The target is adenosylmethionine decarboxylase from Actinomyces, an enzyme that helps cells make polyamines; the sequence shown may be only one of its domains. The binder is a nanobody of 120 residues, and both chains are numbered sequentially.

Target sequence: MRAGICSVTYGFHGAQHDRLNDPGLVHAALVEAAASAGLTAVASTHHAFEPQGLSAVVLLSESHIAAHTWPETGRAYVTLTSCKAMSRRAIEALGEQLAARLGASGVESRAVSLSEEGPR

Starting nanobody: QVQLQESGGGLVQAGGSLRLSCAASGSSFSIVYMGWYRQAPGKEREQVAGIMRDGAASYADSVKGRFTISRDNDTVYLQMNSLKPEDTAVYYCAALAQPRSQPNLYFEYWGQGTQVTVSS

Structure prediction before any mutation:
């Protein structure tokens, strides 16, 4: 039996100020992304900072997806932890989907995978 | 609780059109996002289209230019033109809702699905 976890961090730049500061849009983008990855959203919440910017988290059945936004610089970070394996193509496609929602001009990603390879 | 009711599915010849609708009902919620997803037998559920409260729409590449999502308050529509046999699936409506009593929380709700069958 092989158990594993994949965590992906996305960095966005050139994103639109009003989108990065819109809690409903950010929540919807995260839930949309989780669904595209085959993950089920349960609930989510956020904190809105003064004067701007958001930290949002979506609780998934067995994992999470979270965002942190800096509207003043057009930057955002999204972290996705998945109990499902994701191919490099799937990771990249998800990043492009999120970039489109945030109005970002670019996205970078890094993934970390941990698997249990102990005795069977 | 939010309840979603899909309608408009059915059997149609390739090249034909169908219009799906989904009405969200419930009190004390604000619907910030509605979307259509589909699942063909033996496949994972995939996003088809989504629309934000302000009308900002997104589409899967496989349907772009053929499908149009639109929204009137808490009812969402999917106009499906130039249908292909590969569009055959159960189509699900989903909504992201924000309770008025808990404005930092968002919950995802799903309809029961409507069958779309496109024959050659």
């Amino acid at each position: 039996m092989r158990a594993g976890i994949c965590s992906v961090t996305y960095g966005f730049h050139g994103a639109q100020h009003d989108r990065l500061n819109d809690p409903g849009l950010v929540h919807a983008a995260l839930v949309e992304a989780a669904a595209s990855a085959g993950l089920t959203a349960v609930a989510s919440t956020h904190h809105a900072f003064e004067p701007q910017g958001l930290s949002a988290v979506v609780l998934l059945s067995e994992s999470h997806i979270a965002a942190h936004t800096w509207p003043e610089t057009g930057r955002a970070y999204v972290t996705l932890t998945s109990c499902k394996a994701m191919s490099r193509r799937a990771i990249e496609a998800l990043g492009e989907q999120l970039a489109a929602r945030l109005g970002a001009s670019g996205v970078e990603s890094r993934a970390v995978s941990l698997s249990e390879e102990g005795p069977r | 609780q939010v309840q979603l009711q899909e309608s408009g599915g059915g059997l149609v010849q390739a090249g034909g059109s169908l219009r799906l609708s989904c009405a969200a009902s419930g009190s004390s919620f604000s619907i910030v996002y509605m979307g259509w997803y589909r699942q063909a037998p033996g496949k994972e559920r995939e996003q088809v289209a989504g629309i934000m409260r302000d009308g900002a729409a997104s589409y899967a590449d496989s349907v772009k230019g053929r499908f149009t999502i639109s929204r009137d308050n808490d009812t969402v529509y999917l106009q499906m033109n130039s249908l292909k046999p590969e569009d055959t699936a159960v189509y699900y409506c989903a909504a992201l809702a924000q309770p008025r009593s808990q404005p930092n929380l968002y919950f995802e709700y799903w309809g029961q699905g409507t069958q779309v069958t496109v024959s050659s």

The site on the target combines a helix, running roughly from Pro23 to Ala35, with a neighbouring strand, Val42 to His46. The helix shows the binder small or greasy residues such as Gly24, Leu25, Ala28 and Val31, along with the acidic Glu32. The basic Arg101 lies close by. In the starting design, CDR1 and CDR2 mostly meet the helix, while CDR3 also runs along the strand.

Structures and outcomes here are all computed, not measured, and real binding may differ. Each variant is compared with the incumbent, the best design so far.

## Tyr33 to Arg

Problem: Binder Tyr33 sits in CDR1, facing the target's helix. What does p.Tyr33Arg do?

Solution: The predicted effect is positive, and the variant becomes the incumbent. Tyr33 packs against target Ala28 and Glu32 and hydrogen-bonds to Glu32. Arg33 keeps to Glu32 and adds Val31, but gives up Ala28. A positive charge beside an acidic residue plausibly helps, although neighbouring contacts shift too.

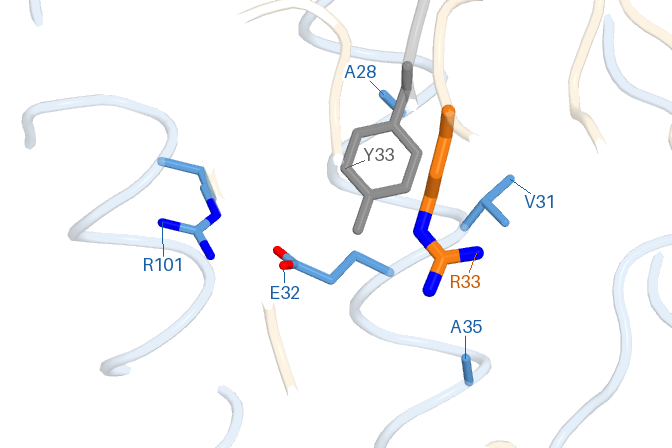
Binder p.Tyr33Arg, old side chain gray and new one orange, with target Ala28, Val31, Glu32, Ala35 and Arg101 in blue. In every panel, a dashed line is a polar contact in that particular model; some don't hold up in repeat predictions, and the text doesn't count them.

## Positions 33, 52 and 108

Problem: Three mutations arrive together: p.Arg33Tyr in CDR1, p.Met52Phe in CDR2 and p.Glu108Met in CDR3. How does the set compare with the incumbent?

Solution: By the model, this variant is much more likely to bind, and all three mutations are carried forward. Tyr33 again touches Ala28 while keeping Val31 and Glu32. Phe52 spreads from Ala28 and Arg101 to Leu25, Ala29 and Glu32 as well. Met108 keeps its backbone pairing with Val42 and packs on it. Larger, greasier side chains probably suit this surface, but the trial cannot say which mutation matters most.

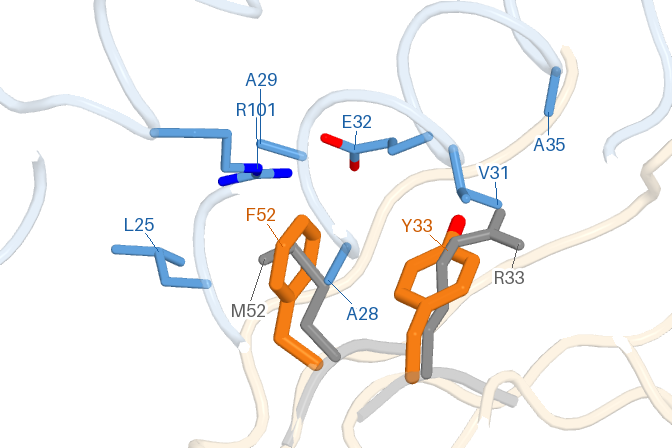
Binder p.Met52Phe and p.Arg33Tyr beside target Leu25, Ala28, Ala29, Val31, Glu32, Ala35 and Arg101.

## Positions 30, 56 and 102

Problem: What happens with p.Ser30Arg in CDR1, p.Ala56Ser in CDR2 and p.Gln102Phe in CDR3?

Solution: The predicted effect is neutral, so the incumbent stays. Ser56 gains a hydrogen bond to target Arg101, which Ala56 only grazes. Positions 30 and 102 have no steady target contact before or after. One extra polar contact at the rim may simply count for little.

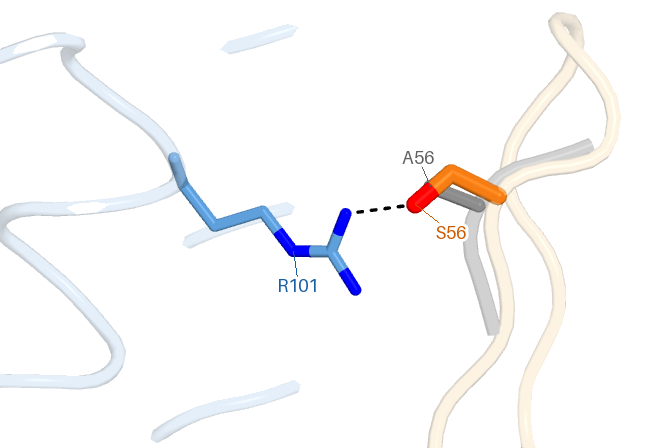
Binder p.Ala56Ser near target Arg101.

## Ser30 to Arg

Problem: Does p.Ser30Arg, in CDR1, matter when made alone?

Solution: The model sees essentially no difference, and the incumbent is retained. Neither Ser30 nor Arg30 holds a steady contact with the target, which fits the flat result.

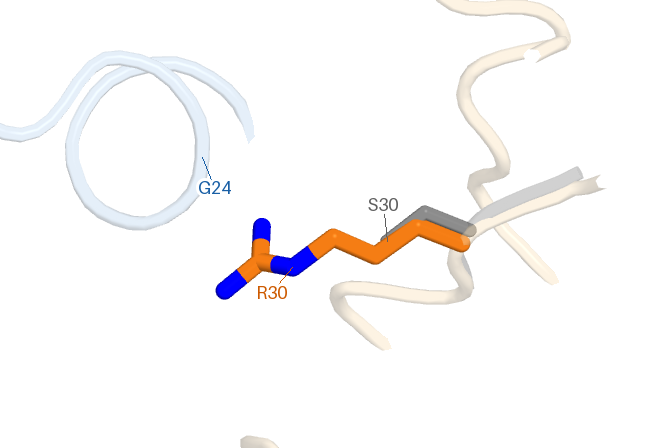
Binder p.Ser30Arg near target Gly24.

## Positions 33, 104, 105 and 107

Problem: This variant carries p.Tyr33Leu in CDR1 with p.Asn104Arg, p.Leu105Asn and p.Phe107Leu in CDR3. Can the interface absorb all four?

Solution: It is less likely to bind, by the model, and the incumbent stands. Leu33 loses Glu32 but keeps Ala28 and Val31. Arg104 retains backbone hydrogen bonds to the strand but no longer packs on His46. Asn105 swaps packing on Thr45 for a hydrogen bond, and Leu107 only grazes the strand where Phe107 packs on Ala43. Lost aromatic surface may contribute, but the blame cannot be divided.

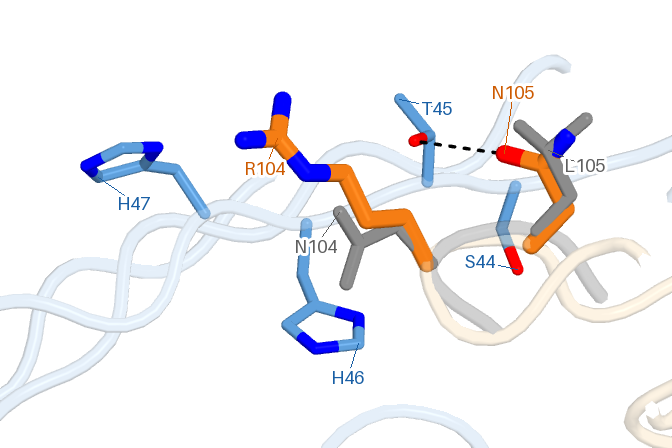
Binder p.Asn104Arg and p.Leu105Asn with target Ser44, Thr45, His46 and His47.

## Tyr33 to Ile

Problem: How does the incumbent respond to p.Tyr33Ile, a single mutation in CDR1?

Solution: The predicted effect is strongly negative; Tyr33 stays. Tyrosine touches Ala28, Val31 and Glu32, whereas isoleucine keeps only Ala28. Its smaller, wholly nonpolar side chain is probably a poor substitute beside both greasy and acidic neighbours. Packing by binder Leu105 on Thr45 also disappears.

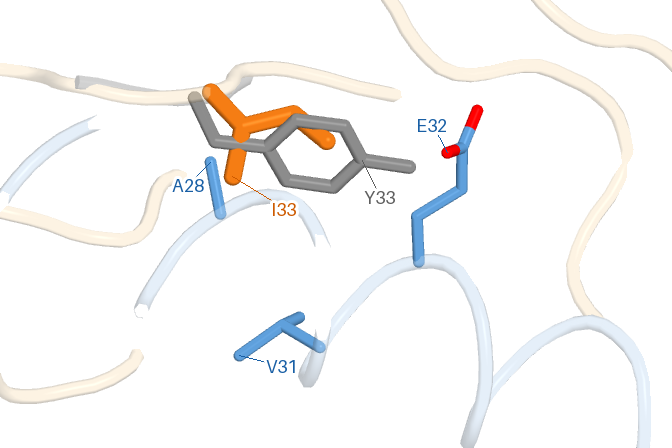
Binder p.Tyr33Ile with target Ala28, Val31 and Glu32.

## Positions 33, 103, 105 and 106

Problem: Here p.Tyr33His in CDR1 joins p.Pro103Asn, p.Leu105His and p.Tyr106Phe in CDR3. What is the combined effect?

Solution: The model puts this variant below the incumbent, which is kept. His33 holds only Ala28, losing Val31 and Glu32. The CDR3 changes look milder: His105 still packs on Thr45 and adds a hydrogen bond, Phe106 keeps tyrosine's contacts, and position 103 only grazes His46 either way. The smaller ring at position 33 is a reasonable suspect, not a proven cause.

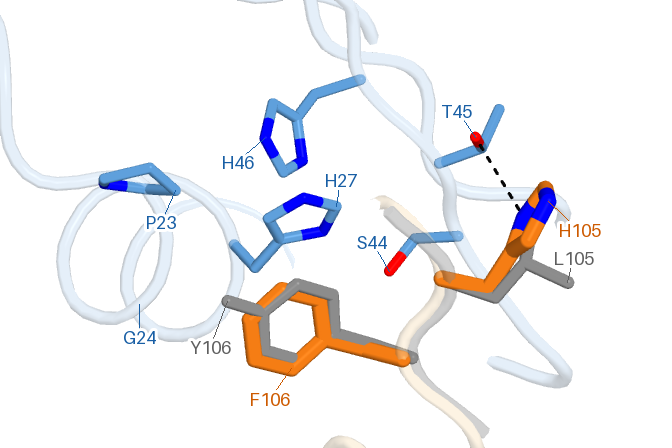
Binder p.Tyr106Phe and p.Leu105His with target Pro23, Gly24, His27, Ser44, Thr45 and His46.

## Positions 52, 56, 58 and 106

Problem: Three CDR2 mutations, p.Phe52Val, p.Ala56Phe and p.Ser58Met, come with p.Tyr106Asn in CDR3. Does this rearranged surface still fit?

Solution: Binding is predicted to be much less likely, and none of the mutations is adopted. Val52 merely skims Gly24 and Ala28 where Phe52 covers five target residues. Phe56 finds Arg19 and Leu25, and Met58 packs on Glu32 and Arg101 but loses serine's hydrogen bond to Glu32. Asn106 keeps the backbone pairing with Ser44 but not the packing on Gly24 and His27. Lost aromatic bulk may explain part of the drop, though the four effects are inseparable.

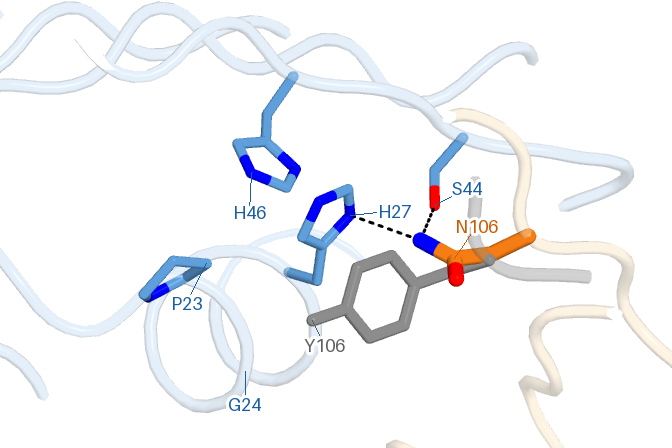
Binder p.Tyr106Asn with target Pro23, Gly24, His27, Ser44 and His46.

## Leu96 to Phe

Problem: Leu96 lies in CDR3, between the target's helix and strand. What if it becomes phenylalanine, p.Leu96Phe?

Solution: The predicted effect is neutral, and the incumbent keeps Leu96. Leucine packs on His27 and Val31; phenylalanine stays on Val31 but turns to Ala43 and Ser44. Some contacts elsewhere in CDR3 fade, which may offset the new ones. Both side chains are greasy, so the swap preserves the basic character of this spot.

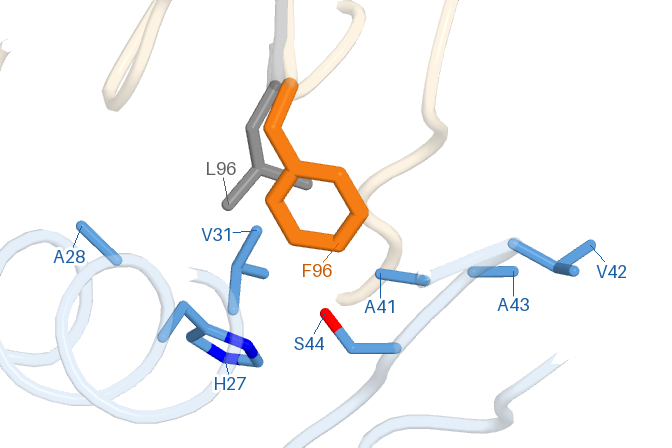
Binder p.Leu96Phe with target His27, Ala28, Val31, Ala41, Val42, Ala43 and Ser44.

## Ala56 to Ser

Problem: What does p.Ala56Ser, in CDR2, do by itself?

Solution: Nothing notable, by the model, and Ala56 remains in the incumbent. Serine forms a hydrogen bond to target Arg101, while alanine makes only slight contact. That gain is apparently too small to shift the prediction.

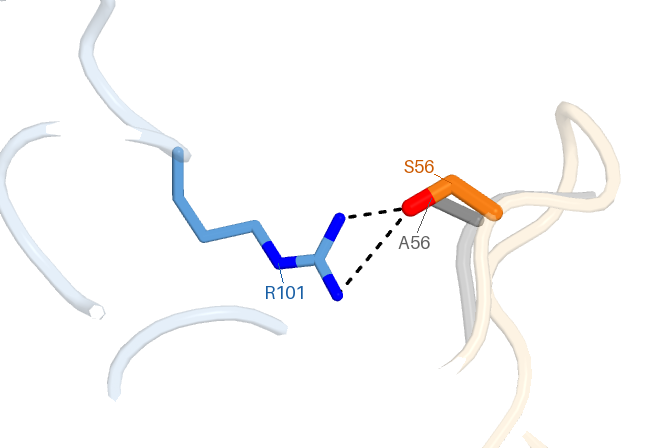
Binder p.Ala56Ser beside target Arg101.

## Positions 33, 104 and 108

Problem: Three contact positions change at once: p.Tyr33Gln in CDR1, and p.Asn104Asp and p.Met108Thr in CDR3. Does the binder keep its hold?

Solution: The predicted effect is strongly negative, leaving the incumbent in place. The model does not settle on a reliable placement, so the new contacts cannot be read. At stake are Tyr33's packing on the helix, Asn104's hydrogen bonds to Thr45 and His46, and Met108's packing on Val42. Losing greasy surface at 33 and 108 may hurt, but no single mutation can be blamed.

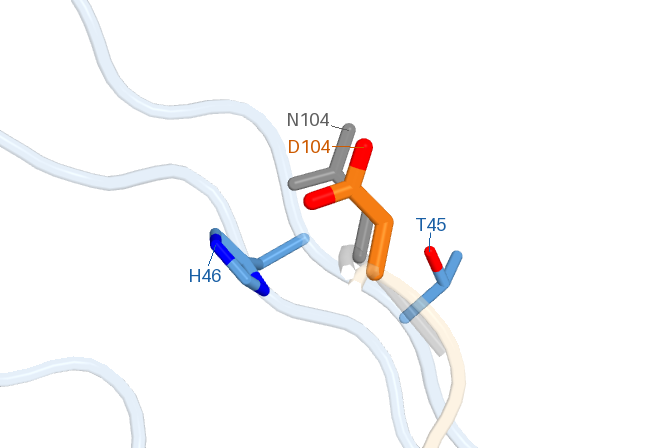
Binder p.Asn104Asp with target Thr45 and His46.

## Positions 33, 96 and 106

Problem: How does the incumbent fare with p.Tyr33Phe in CDR1, plus p.Leu96Gln and p.Tyr106Ala in CDR3?

Solution: This variant is far less likely to bind, by the model, and is set aside. Again the predicted placement is too uncertain to interpret. In the incumbent, Leu96 packs on His27 and Val31, and Tyr106 on Gly24 and His27. Gln96 is more polar and Ala106 much smaller, so lost packing is a plausible reason; the share due to Phe33 is unknown.

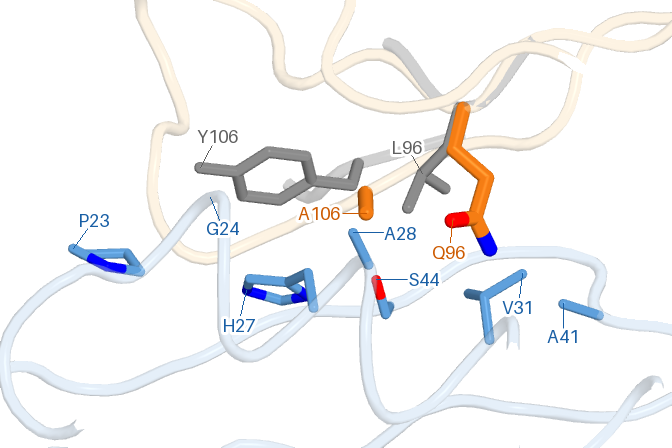
Binder p.Tyr106Ala and p.Leu96Gln, laid onto the earlier design's pose, with target Pro23, Gly24, His27, Ala28, Val31, Ala41 and Ser44.

## Leu105 to Glu

Problem: Leu105, in CDR3, sits over the target's strand. Can it carry a negative charge, as in p.Leu105Glu?

Solution: The prediction hardly moves, and the incumbent is unchanged. Leucine packs on Thr45, while glutamate only brushes Ser44 and Thr45. Binder Asn104 picks up a backbone hydrogen bond to His46. This spot seems not to depend on a greasy side chain.

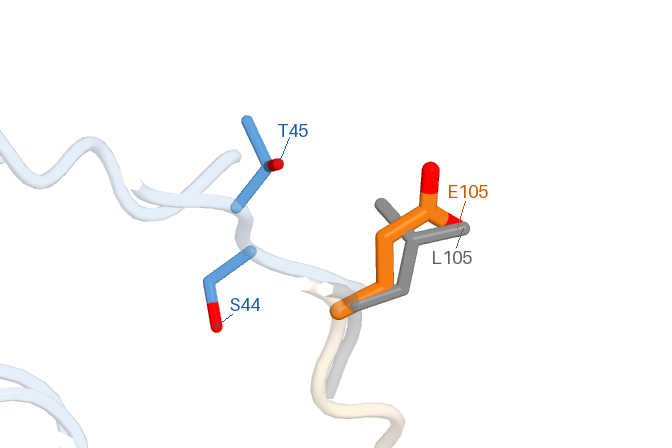
Binder p.Leu105Glu with target Ser44 and Thr45.

## Tyr106 to Phe

Problem: Does Tyr106, in CDR3, need its hydroxyl group? The test is p.Tyr106Phe.

Solution: Apparently not: the predicted effect is neutral, and Tyr106 stays in the incumbent. Both side chains pack on Gly24 and His27, and the backbone pairing with Ser44 survives. The shared aromatic ring probably does most of the work.

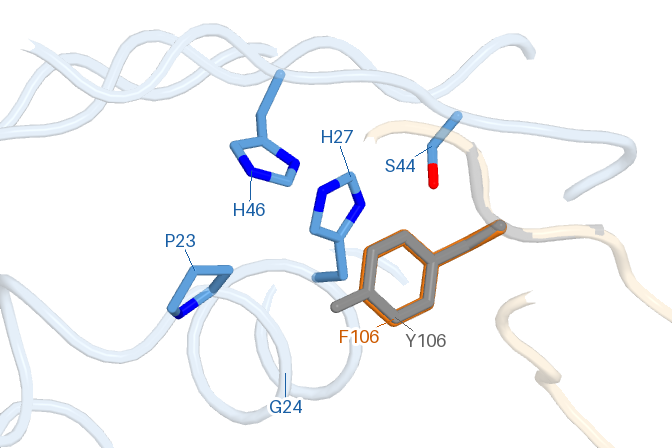
Binder p.Tyr106Phe with target Pro23, Gly24, His27, Ser44 and His46.

## Leu96 to Asn

Problem: What follows from p.Leu96Asn, a polar side chain at this CDR3 position?

Solution: The predicted effect is strongly negative, and Leu96 is kept. Leucine packs on His27 and Val31; with asparagine, the model gives no trustworthy arrangement to compare. A polar amide is likely a poor match for greasy Val31.

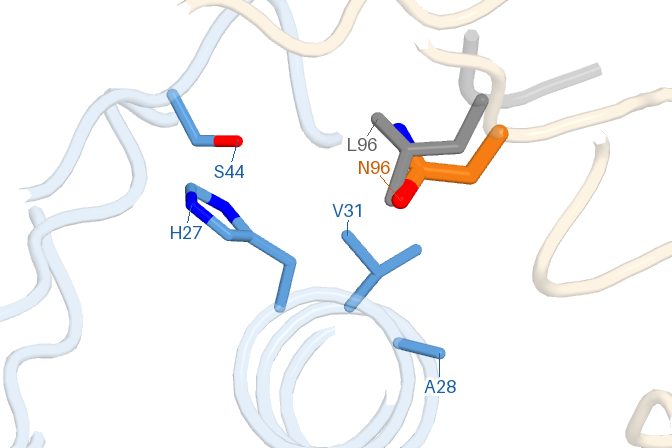
Binder p.Leu96Asn with target His27, Ala28, Val31 and Ser44.

## Ser58 to Asp

Problem: Ser58 lies in CDR2, near target Glu32. What does p.Ser58Asp do there?

Solution: The variant is much less likely to bind, by the model, so the incumbent holds. Serine makes a hydrogen bond to Glu32. Aspartate loses it and places a second negative charge close by, and repulsion is the likely reason for the fall.

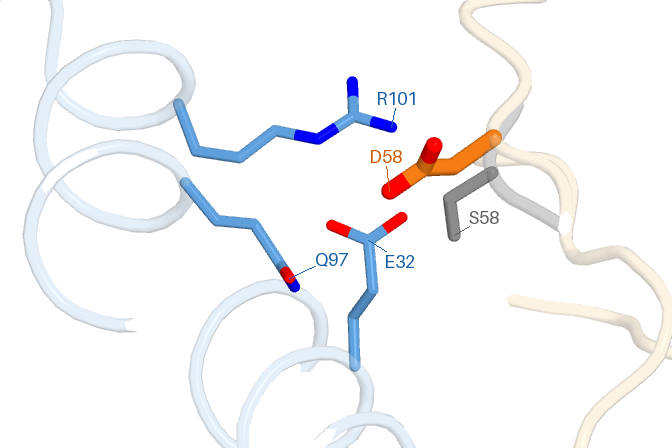
Binder p.Ser58Asp with target Glu32, Gln97 and Arg101.

## Positions 30, 96, 99 and 101

Problem: This variant combines p.Ser30Arg in CDR1 with p.Leu96Phe, p.Pro99Ser and p.Ser101Arg in CDR3. What do they do together?

Solution: The predicted effect is positive, and all four mutations join the incumbent. Phe96 trades His27 for Ala43 and Ser44 while holding Val31, and Arg30 just grazes Gly24. Binder residues 99 and 101 have no steady target contact before or after. The first two mutations are each neutral alone, so the contacts do not explain the gain; it may come from the other two or from the combination.

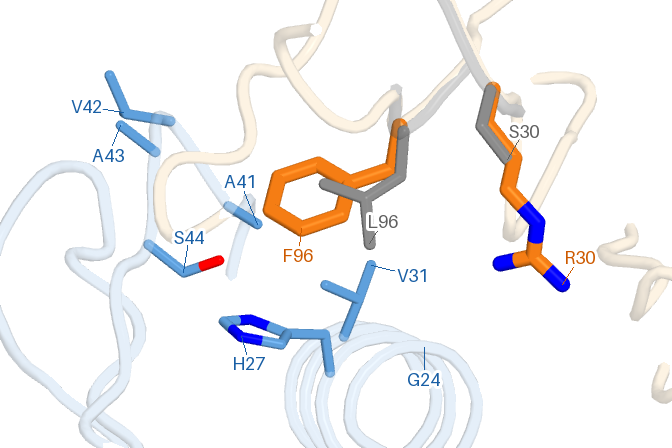
Binder p.Leu96Phe and p.Ser30Arg with target Gly24, His27, Val31, Ala41, Val42, Ala43 and Ser44.

## The final design

This last variant is the overall best, and is predicted to be far more likely to bind than the starting nanobody.

Final nanobody: QVQLQESGGGLVQAGGSLRLSCAASGSSFRIVYMGWYRQAPGKEREQVAGIFRDGAASYADSVKGRFTISRDNDTVYLQMNSLKPEDTAVYYCAAFAQSRRQPNLYFMYWGQGTQVTVSS

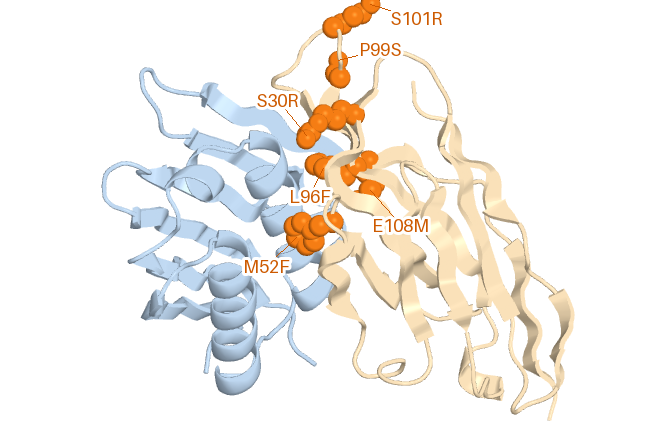
The whole final complex, with the target pale blue, the binder pale orange and the side chains that differ from the start shown as orange spheres.

## What this target wants from a binder

The predictions favor a broad, mostly greasy and aromatic surface against the helix, with CDR3 paired along the strand. At position 33, tyrosine spans Ala28, Val31 and Glu32. Isoleucine alone is strongly disfavored; arginine improves the starting design, yet the larger gain comes with tyrosine restored alongside two other mutations. Leucine, histidine, glutamine and phenylalanine appear only in losing combinations, so their own effects stay uncertain.

Position 52 appears to want a large aromatic side chain, though phenylalanine's gain and valine's loss both come in mixed variants. Position 96 needs a greasy one: leucine and phenylalanine both serve, while asparagine fails. Position 106 accepts tyrosine or phenylalanine, and shrinking it to alanine or asparagine looks risky, on combined evidence only. Methionine at 108 suits Val42, with the same caution.

Near Glu32, avoid adding negative charge: Ser58 works, and aspartate there is strongly disfavored. Asn104 is worth keeping for its hydrogen bonds to Thr45 and His46, although its replacements were never tested alone. Position 105 is more forgiving, since even glutamate is neutral, and serine at 56 brings no clear benefit. Finally, mutations outside the direct contacts, such as those at 99 and 101, may still matter, for reasons the predicted contacts do not reveal.